The starting design was a nanobody directed against subunit F of a bacterial V-type ATP synthase.

Target sequence: MAYRMVVITDPETATGFRLAGVEVREADSPQAAFEHLRALLPLDYGLVAVNEDLLKGTEEERARLLRDRDLPIVVPFPAAKAEMETGEAYIARLVKEHIGFYVKLR

Starting nanobody, numbered sequentially rather than by an antibody scheme: QVQLQESGGGLVQPGGSLRLSCAASGSIDTIYTMGWYRQPPGKQREWVATIDIGGTTVYADSVKGRFAISRDNAKNTVYLQMNDLKPEDTAVYYCNADTEREMSWGQGTQVTVSS

Co-folded model of the target and the binder:
């Protein structure tokens, strides 16, 4: 079964991913990013890429939320680096670096 | 187990409004998050809005400014006020409730936005 992927990031960075056809959720705080992650759990996402600045301060609650789950895999990324590449190329690299044969994405 | 029942769907013209309701019943643990999801024709189910027990709301970008989620904790009911509806909002709308132990889905209510 193929799983979905999504990017959670700030509004400025979101534009590049959207232009590349990548599903995006905008968040301007770690709490907002955490709430987006929670909202996605009833759905069939395999990978959630999150701007690393938006993961700070929610580590314990995020771990609790994701316990007993194999998916989604939450992958941090540095936003400045994403802006240096096309959104499509950056996503392909994230998948290669963080997703092995374990999960198929579409 | 929590049972969810949606209501309020229907046919509406573009620019119109609808208000959806979802009532939770059954064996009720604390419901931490309630939310609305939708499945457009031929597409995968997608998130619309959620509200936590403290009243914090989060919206999908496509509905921000047009939809408002609210909750009555005493009645374990969540509402979705949908304004300025567009054809793209046509979907079956599902309620979801997340307790500490499990998630529950409603059966869905159809919203059709058409001229």
């Amino acid at each position: 079964m193929a799983y979905r992927m999504v990017v959670i990031t700030d509004p400025e960075t979101a534009t590049g991913f959207r232009l590349a056809g990548v599903e995006v959720r905008e968040a301007d705080s770690p709490q907002a990013a955490f709430e987006h992650l929670r909202a996605l759990l009833p759905l069939d996402y395999g990978l959630v890429a999150v701007n690393e600045d938006l993961l700070k301060g929610t580590e314990e609650e995020r771990a609790r939320l994701l316990r007993d789950r194999d998916l989604p895999i939450v992958v941090p990324f540095p936003a400045a680096k994403a802006e240096m590449e096309t959104g499509e190329a950056y996503i392909a690299r994230l998948v290669k670096e963080h997703i092995g044969f374990y999960v198929k994405l579409r | 187990q929590v049972q969810l029942q949606e209501s309020g769907g229907g046919l509406v013209q573009p620019g119109g409004s609808l208000r959806l309701s979802c009532a939770a019943s059954g064996s009720i643990d604390t419901i931490y998050t309630m939310g609305w999801y939708r499945q457009p024709p031929g597409k995968q189910r997608e998130w619309v809005a959620t509200i936590d027990i403290g009243g914090t709301t989060v919206y999908a970008d496509s509905v921000k400014g047009r939809f408002a989620i609210s909750r009555d904790n005493a009645k374990n009911t969540v509402y979705l006020q949908m304004n300025d509806l567009k054809p793209e909002d046509t979907a079956v709308y599902y309620c979801n409730a997340d307790t500490e132990r499990e998630m529950s889905w409603g059966q869905g209510t159809q919203v059709t936005v058409s001229s």

The nanobody lay along a target helix bearing Glu35, His36, Arg38 and Ala39, and over the adjoining loop at Pro42 and Leu43. Its framework residues Tyr37, Trp47 and Trp105 supplied much of the packing, while its Asp61 formed a salt bridge with target Arg18. CDR1 met the helix through Thr33, CDR2 through Asp52 and Val58, and CDR3 reached target Pro42 through Asn96 and Met103.

All structures and binding outcomes described here were predicted by computer, and none was measured. Each trial edited the best design so far, initially the starting nanobody.

## Trial 1: T50R

The predicted affinity of the T50R variant came out behind that of the starting design. Binder Thr50, in CDR2, had only grazed target Ala39, and with arginine there the complex could not be placed reliably. A long, positive side chain may have been hard to accommodate so near target Arg38.

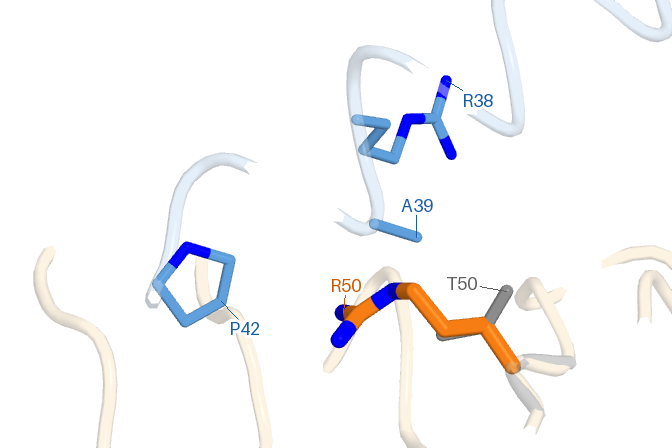
T50R is overlaid on the earlier pose near target Arg38, Ala39 and Pro42, with the old side chain gray, the new one orange and target residues blue. The close-ups each come from a single predicted structure, whose polar contacts are dashed; the discussion ignores those that don't recur across predictions.

## Trial 2: I28V

In terms of binding, I28V left the nanobody predicted to be on par with the starting design. Neither isoleucine nor the smaller valine at this CDR1 position made lasting contact with the target, which probably explained the indifference. The edit was not kept.

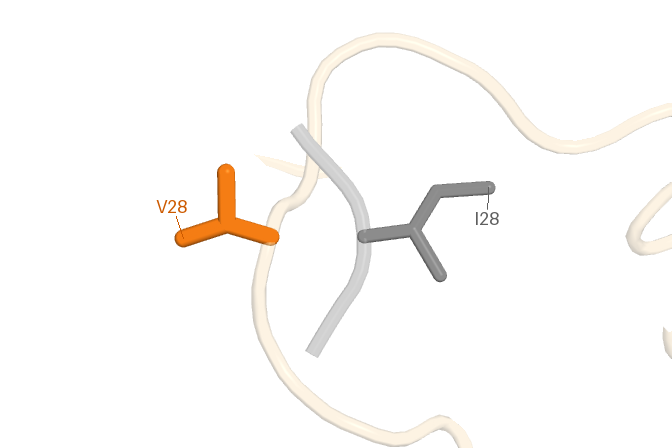
I28V is shown with no target residue close enough to draw.

## Trial 3: T50A, N96Q and M103I

In the model, T50A, N96Q and M103I rendered the binder no more or less sticky. The pose nevertheless changed. Binder Ala50 had no stable partner, Gln96 left target Pro42 and only brushed Ala39, and Ile103 packed against target Glu35 and His36 instead of Leu41 and Pro42. New packing apparently offset the old, and the starting design stood.

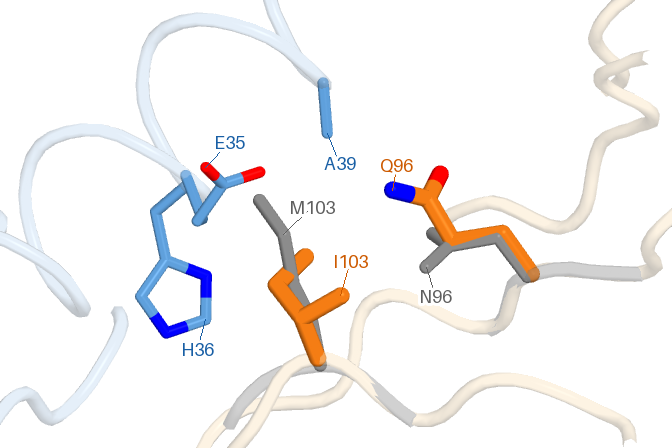
M103I and N96Q appear near target Glu35, His36 and Ala39, with the old binder laid onto the new pose.

## Trial 4: T33N and V58D

With T33N and V58D, computed affinity fell behind the starting design's. Binder Thr33 had hydrogen-bonded to target Arg38, and Val58 had packed against target Glu35 and His36. The variant's position was uncertain. Aspartate beside Glu35 could have replaced packing with repulsion, although either edit might have been responsible.

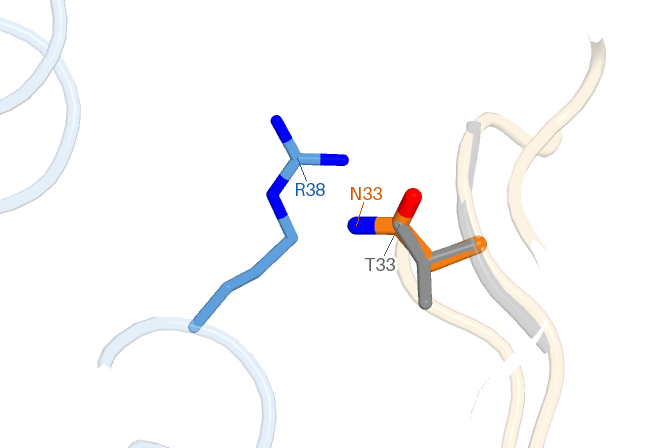
T33N is overlaid on the earlier pose beside target Arg38.

## Trial 5: D52M and Y59F

D52M and Y59F, both in CDR2, made the binder inferior in predicted binding. Binder Asp52 had sat near the like-charged target Glu35, while Tyr59 had no regular partner. No dependable pose emerged, so removing that charge was evidently not enough in this combination.

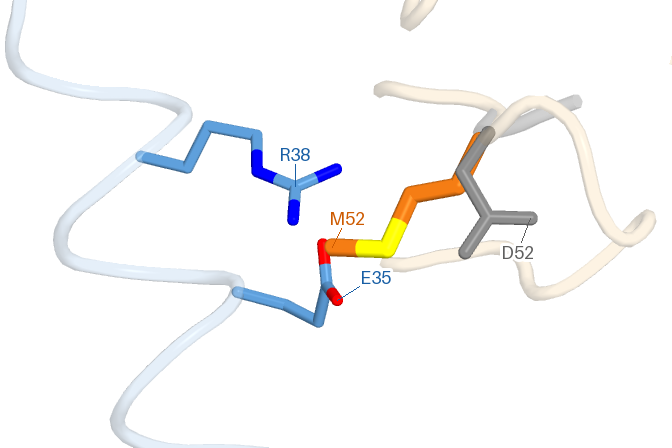
D52M is overlaid on the earlier pose near target Glu35 and Arg38.

## Trial 6: D52S and N96G

D52S and N96G left the modelled binder less sticky, and its placement was unresolved. Serine removed the negative charge near target Glu35, but glycine removed the side chain that had rested on target Pro42. Lost packing or a more flexible backbone may have outweighed any electrostatic relief.

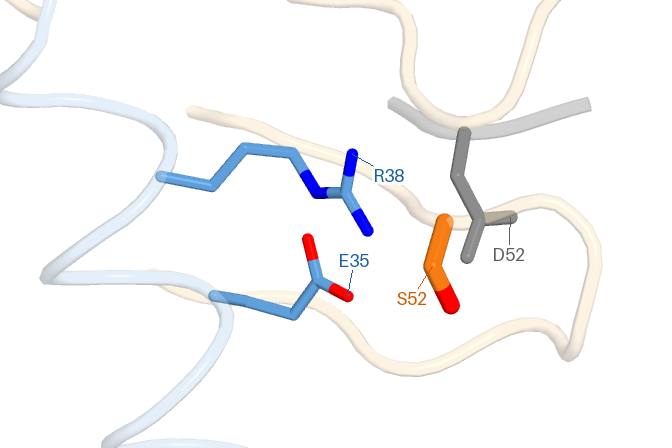
D52S is shown near target Glu35 and Arg38.

## Trial 7: D52Y, V58T and N96H

The variant carrying D52Y, V58T and N96H also trailed the starting design in predicted affinity. It put a bulky ring near target Glu35, made the side chain against His36 more polar, and altered a contact with Pro42. Without a trustworthy pose, the loss could not be assigned to any one change.

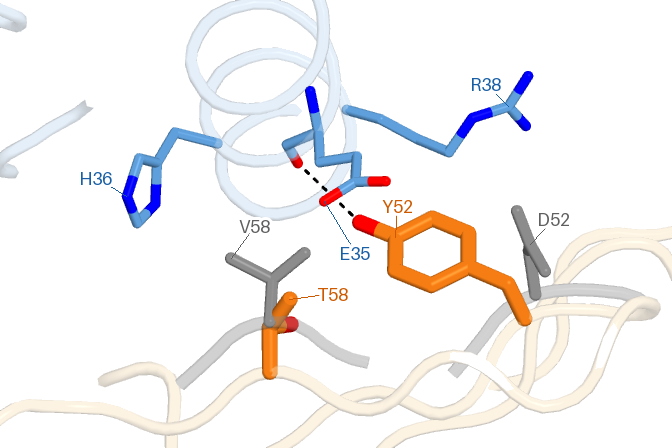
D52Y and V58T are shown near target Glu35, His36 and Arg38.

## Trial 8: I28V, D52N and E100D

I28V, D52N and E100D made the binder superior in predicted binding, and all three were carried forward. Binder Asn52 packed against target Glu35 and hydrogen-bonded to it. Asparagine is about the size of aspartate, but its neutral amide can donate a hydrogen bond to a carboxylate.

In CDR3, Glu100 had lacked a consistent partner, whereas the shorter Asp100 formed a salt bridge with target Arg38. Binder Val28 remained out of contact. Because I28V alone had made little difference, the gain probably came from the other two edits, in unknown proportions.

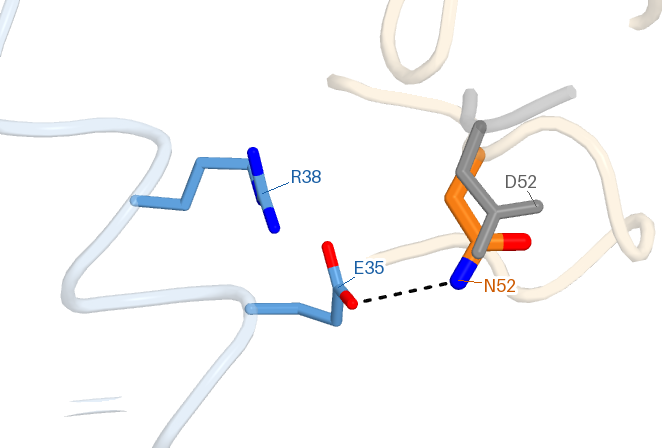
D52N is shown beside target Glu35 and Arg38.

## Trial 9: N52W, D98N and D100G

N52W, D98N and D100G rendered the modelled binder far less sticky than the best design so far. Binder Asn52 had bonded to target Glu35, and both Asp98 and Asp100 had formed salt bridges with target Arg38. Replacing all these polar partners plausibly explained why no convincing complex remained.

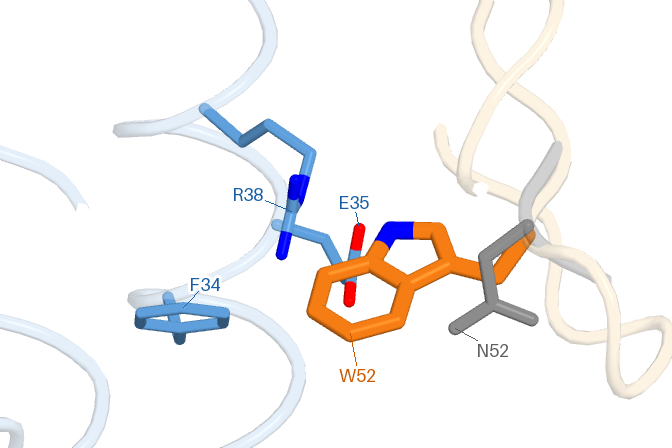
N52W is overlaid on the earlier pose near target Phe34, Glu35 and Arg38.

## Trial 10: V58A, D100P and M103E

The computed affinity of the V58A, D100P and M103E variant came out far behind, with no clear binding geometry. Alanine offered less surface to target Glu35, proline could not pair with Arg38, and glutamate brought a charge to the nonpolar Leu41 and Pro42. Each was a possible cause.

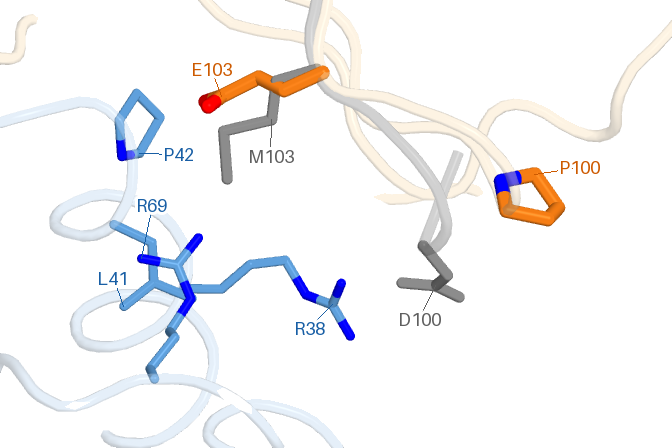
M103E and D100P are overlaid on the earlier pose near target Arg38, Leu41, Pro42 and Arg69.

## Trial 11: D98N

D98N alone made the binder far inferior in predicted binding. Binder Asp98, in CDR3, had been paired with target Arg38, and the variant could no longer be positioned with confidence. Since asparagine preserves the size but removes the charge, the salt bridge appeared essential. The same substitution that was retained near acidic Glu35 was costly beside a basic target residue.

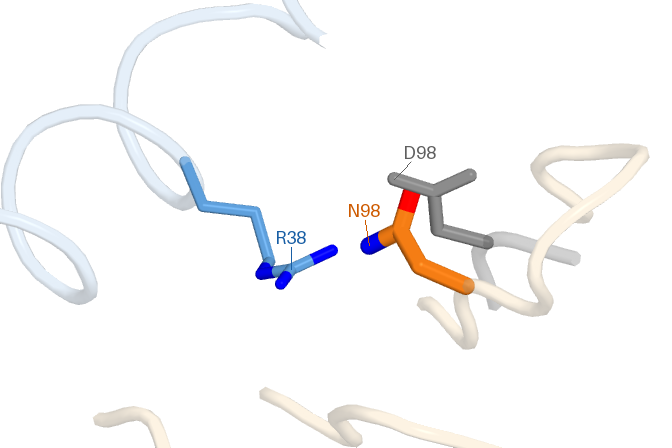
D98N is shown beside target Arg38.

## Trial 12: T33E, V58Y and N96V

T33E, V58Y and N96V made the binder less sticky in the model. The original side chains had packed against target Arg38, Glu35 and Pro42, respectively, and the new arrangement was uncertain. Glutamate might have attracted Arg38, but it might equally have repelled nearby Glu35, and the other edits obscured its effect.

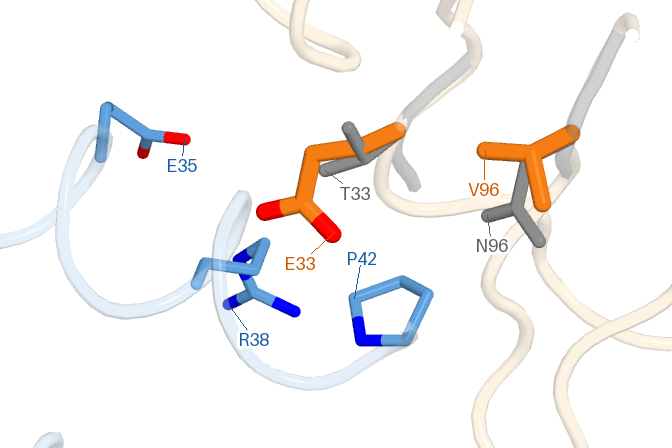
T33E and N96V are overlaid on the earlier pose near target Glu35, Arg38 and Pro42.

## Trial 13: V58K

The predicted affinity of the V58K variant fell far behind that of the best design so far. Binder Val58 had rested against target Glu35. Although lysine offered the opposite charge, no credible pose resulted, suggesting that in this binding mode compact nonpolar packing mattered more than a possible salt bridge.

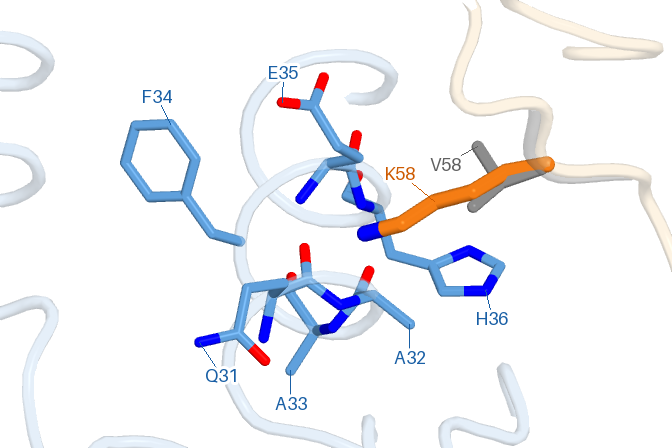
V58K is overlaid on the earlier pose along target residues Gln31 to His36.

## Trial 14: T56R, V58Y and M103V

T56R, V58Y and M103V left predicted binding on par with the best design so far, and were not kept. The nanobody adopted another pose. In CDR2, Thr56 had skimmed target Glu35, but Arg56 formed a salt bridge with target Asp44. Binder Tyr58 hydrogen-bonded to that aspartate and packed against target Leu43, while Val103 moved to target Glu35 and His36. The tie therefore said little about how these side chains would suit the earlier pose.

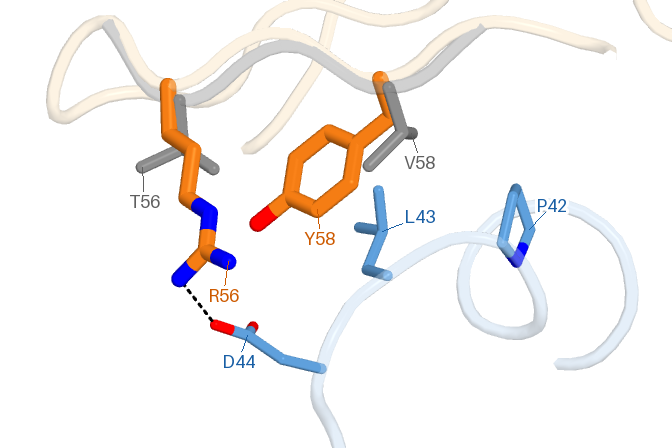
V58Y and T56R appear near target Pro42, Leu43 and Asp44, with the old binder laid onto the new pose.

## Trial 15: Y32K

Y32K rendered the modelled binder far stickier and was carried forward. Yet the lysine, like the tyrosine before it in CDR1, made only glancing contact with target Arg38, so its own contacts did not explain the gain.

Elsewhere, binder Val58 gained packing against target Ala32, and Asp98 against Arg38. Binder Gln44 and Arg45 lost contact with target Arg4, and binder Asp61 no longer lay close to the like-charged target Glu26. The edit may have acted indirectly, by adjusting how the nanobody sat on the helix.

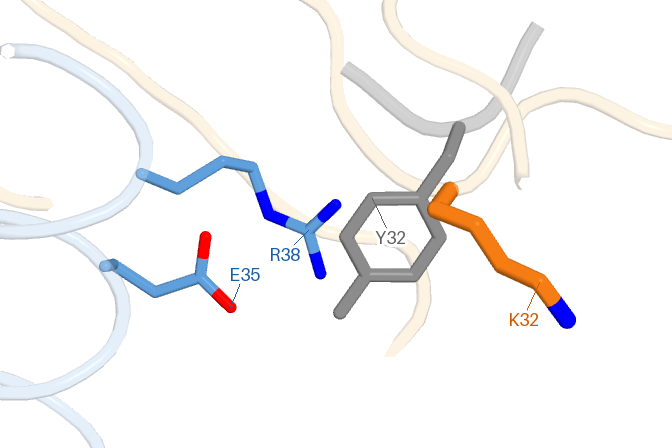
Y32K is shown near target Glu35 and Arg38.

## Trial 16: T50K, D100V and M103I

With T50K, D100V and M103I, computed affinity dropped far behind the new best design, and the pose was indeterminate. Binder Thr50 had lightly touched target Glu35 and Ala39, Asp100 had by then only grazed Arg67, and Met103 had packed against Pro42. Lysine may have been too long for position 50, as suspected for arginine, but its effect was not isolated.

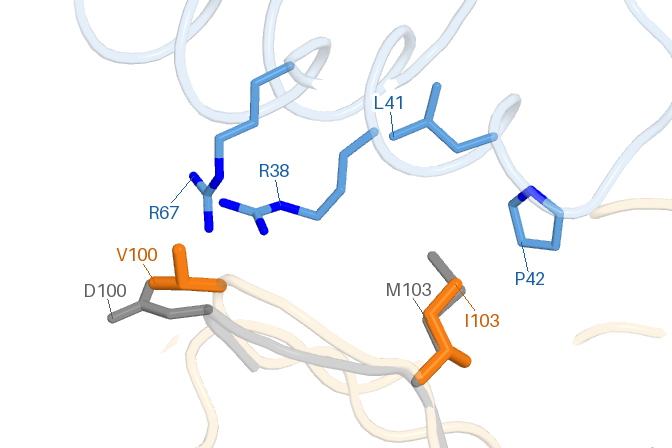
D100V and M103I are overlaid on the earlier pose near target Arg38, Leu41, Pro42 and Arg67.

## Trial 17: D29S and T50S

D29S and T50S made the binder superior in predicted binding, and both were retained. Position 29, in CDR1, stayed clear of the target, and Ser50 only brushed target Ala39. The gains lay elsewhere: binder Thr33 added packing and a hydrogen bond to target Glu35, and Thr56 packed against target Gln31. Losing a methyl group at position 50 may have let the helix settle closer, although D29S could also have contributed.

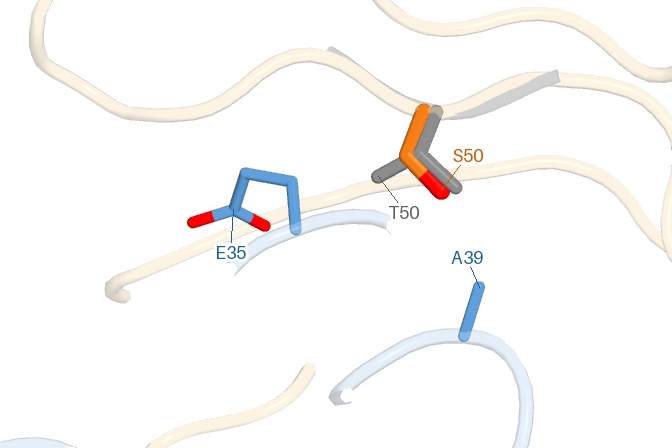
T50S is shown near target Glu35 and Ala39.

## Trial 18: S50T and M103E

S50T and M103E left the binder far less sticky in the model, with no reliable placement. Threonine restored the methyl group near target Ala39, and glutamate replaced the methionine lying against target Pro42. Since earlier designs had accommodated Thr50, a charge at this nonpolar contact was the likelier cause, though it was never tested alone.

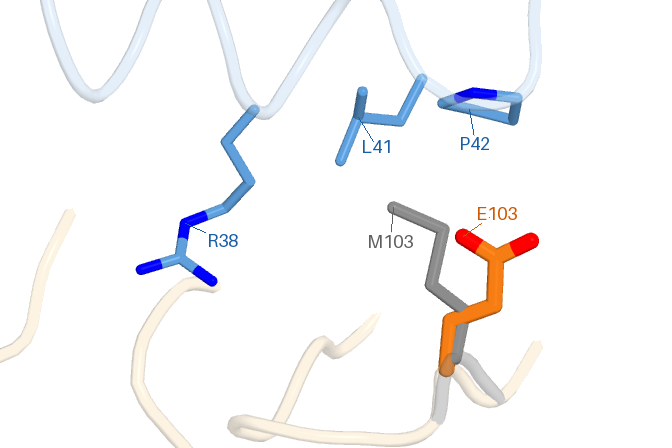
M103E is overlaid on the earlier pose near target Arg38, Leu41 and Pro42.

## Trial 19: T33H and V58L

The predicted affinity of the T33H and V58L variant came out behind the best design so far. Binder His33 still packed against target Arg38 but lost threonine's hydrogen bonds to Glu35 and Arg38. Binder Leu58 kept contact with target Glu35 and His36 but lost Ala32. Packing by binder Thr56 and Asp98 also disappeared, while Gln44 and Arg45 returned to target Arg4. The larger side chains may have eased the nanobody away from the helix.

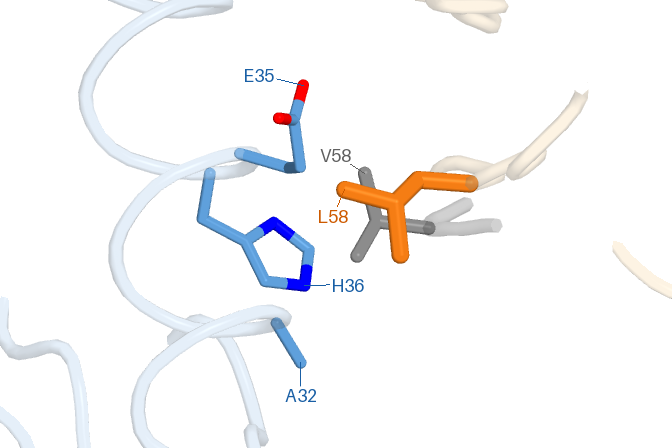
V58L is shown beside target Ala32, Glu35 and His36.

## What the target wants from a binder

The best design overall came from trial 17. It carried I28V, D29S, Y32K, T50S, D52N and E100D, had a confidently modelled interface, and was predicted to bind far better than the start.

Final sequence: QVQLQESGGGLVQPGGSLRLSCAASGSVSTIKTMGWYRQPPGKQREWVASINIGGTTVYADSVKGRFAISRDNAKNTVYLQMNDLKPEDTAVYYCNADTDREMSWGQGTQVTVSS

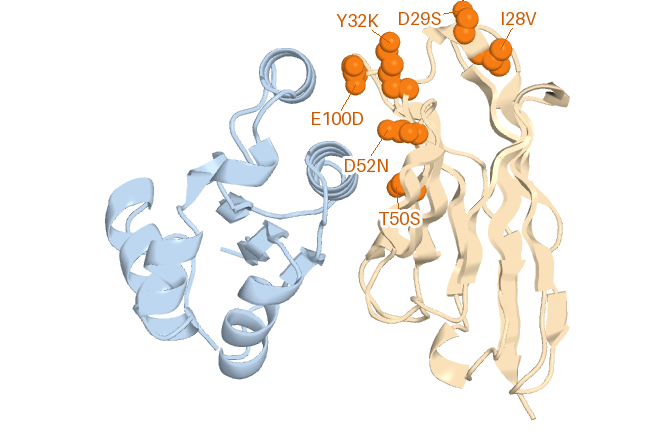
The final complex is shown with the target pale blue, the binder pale orange and side chains that differ from the start as orange spheres.

The predictions favored distinct partners for the charged residues of the target helix. Target Arg38 was met by binder Asp98 and Asp100, with the clearest evidence for a negative charge at position 98. Target Glu35 was met by small, neutral hydrogen-bond donors, Asn52 and Thr33, the latter also bonding to Arg38.

Around this polar center, the favored design packed Thr56 against target Gln31 and Ala32, and a compact Val58 against target Ala32, Glu35 and His36. Binder Met103 and Trp105 covered target Pro42. Framework Tyr37 and Trp47 flanked target Ala39, and binder Asp61 paired with target Arg18, although these framework residues were never varied. At the margins, the predictions preferred Lys32 to tyrosine and, less certainly, a small serine at position 50.

The changes most clearly disfavored were neutralizing Asp98, placing lysine at 58 and placing arginine at 50. Evidence from combined edits also argued against glutamate at 103 and bulky side chains at 33 and 52.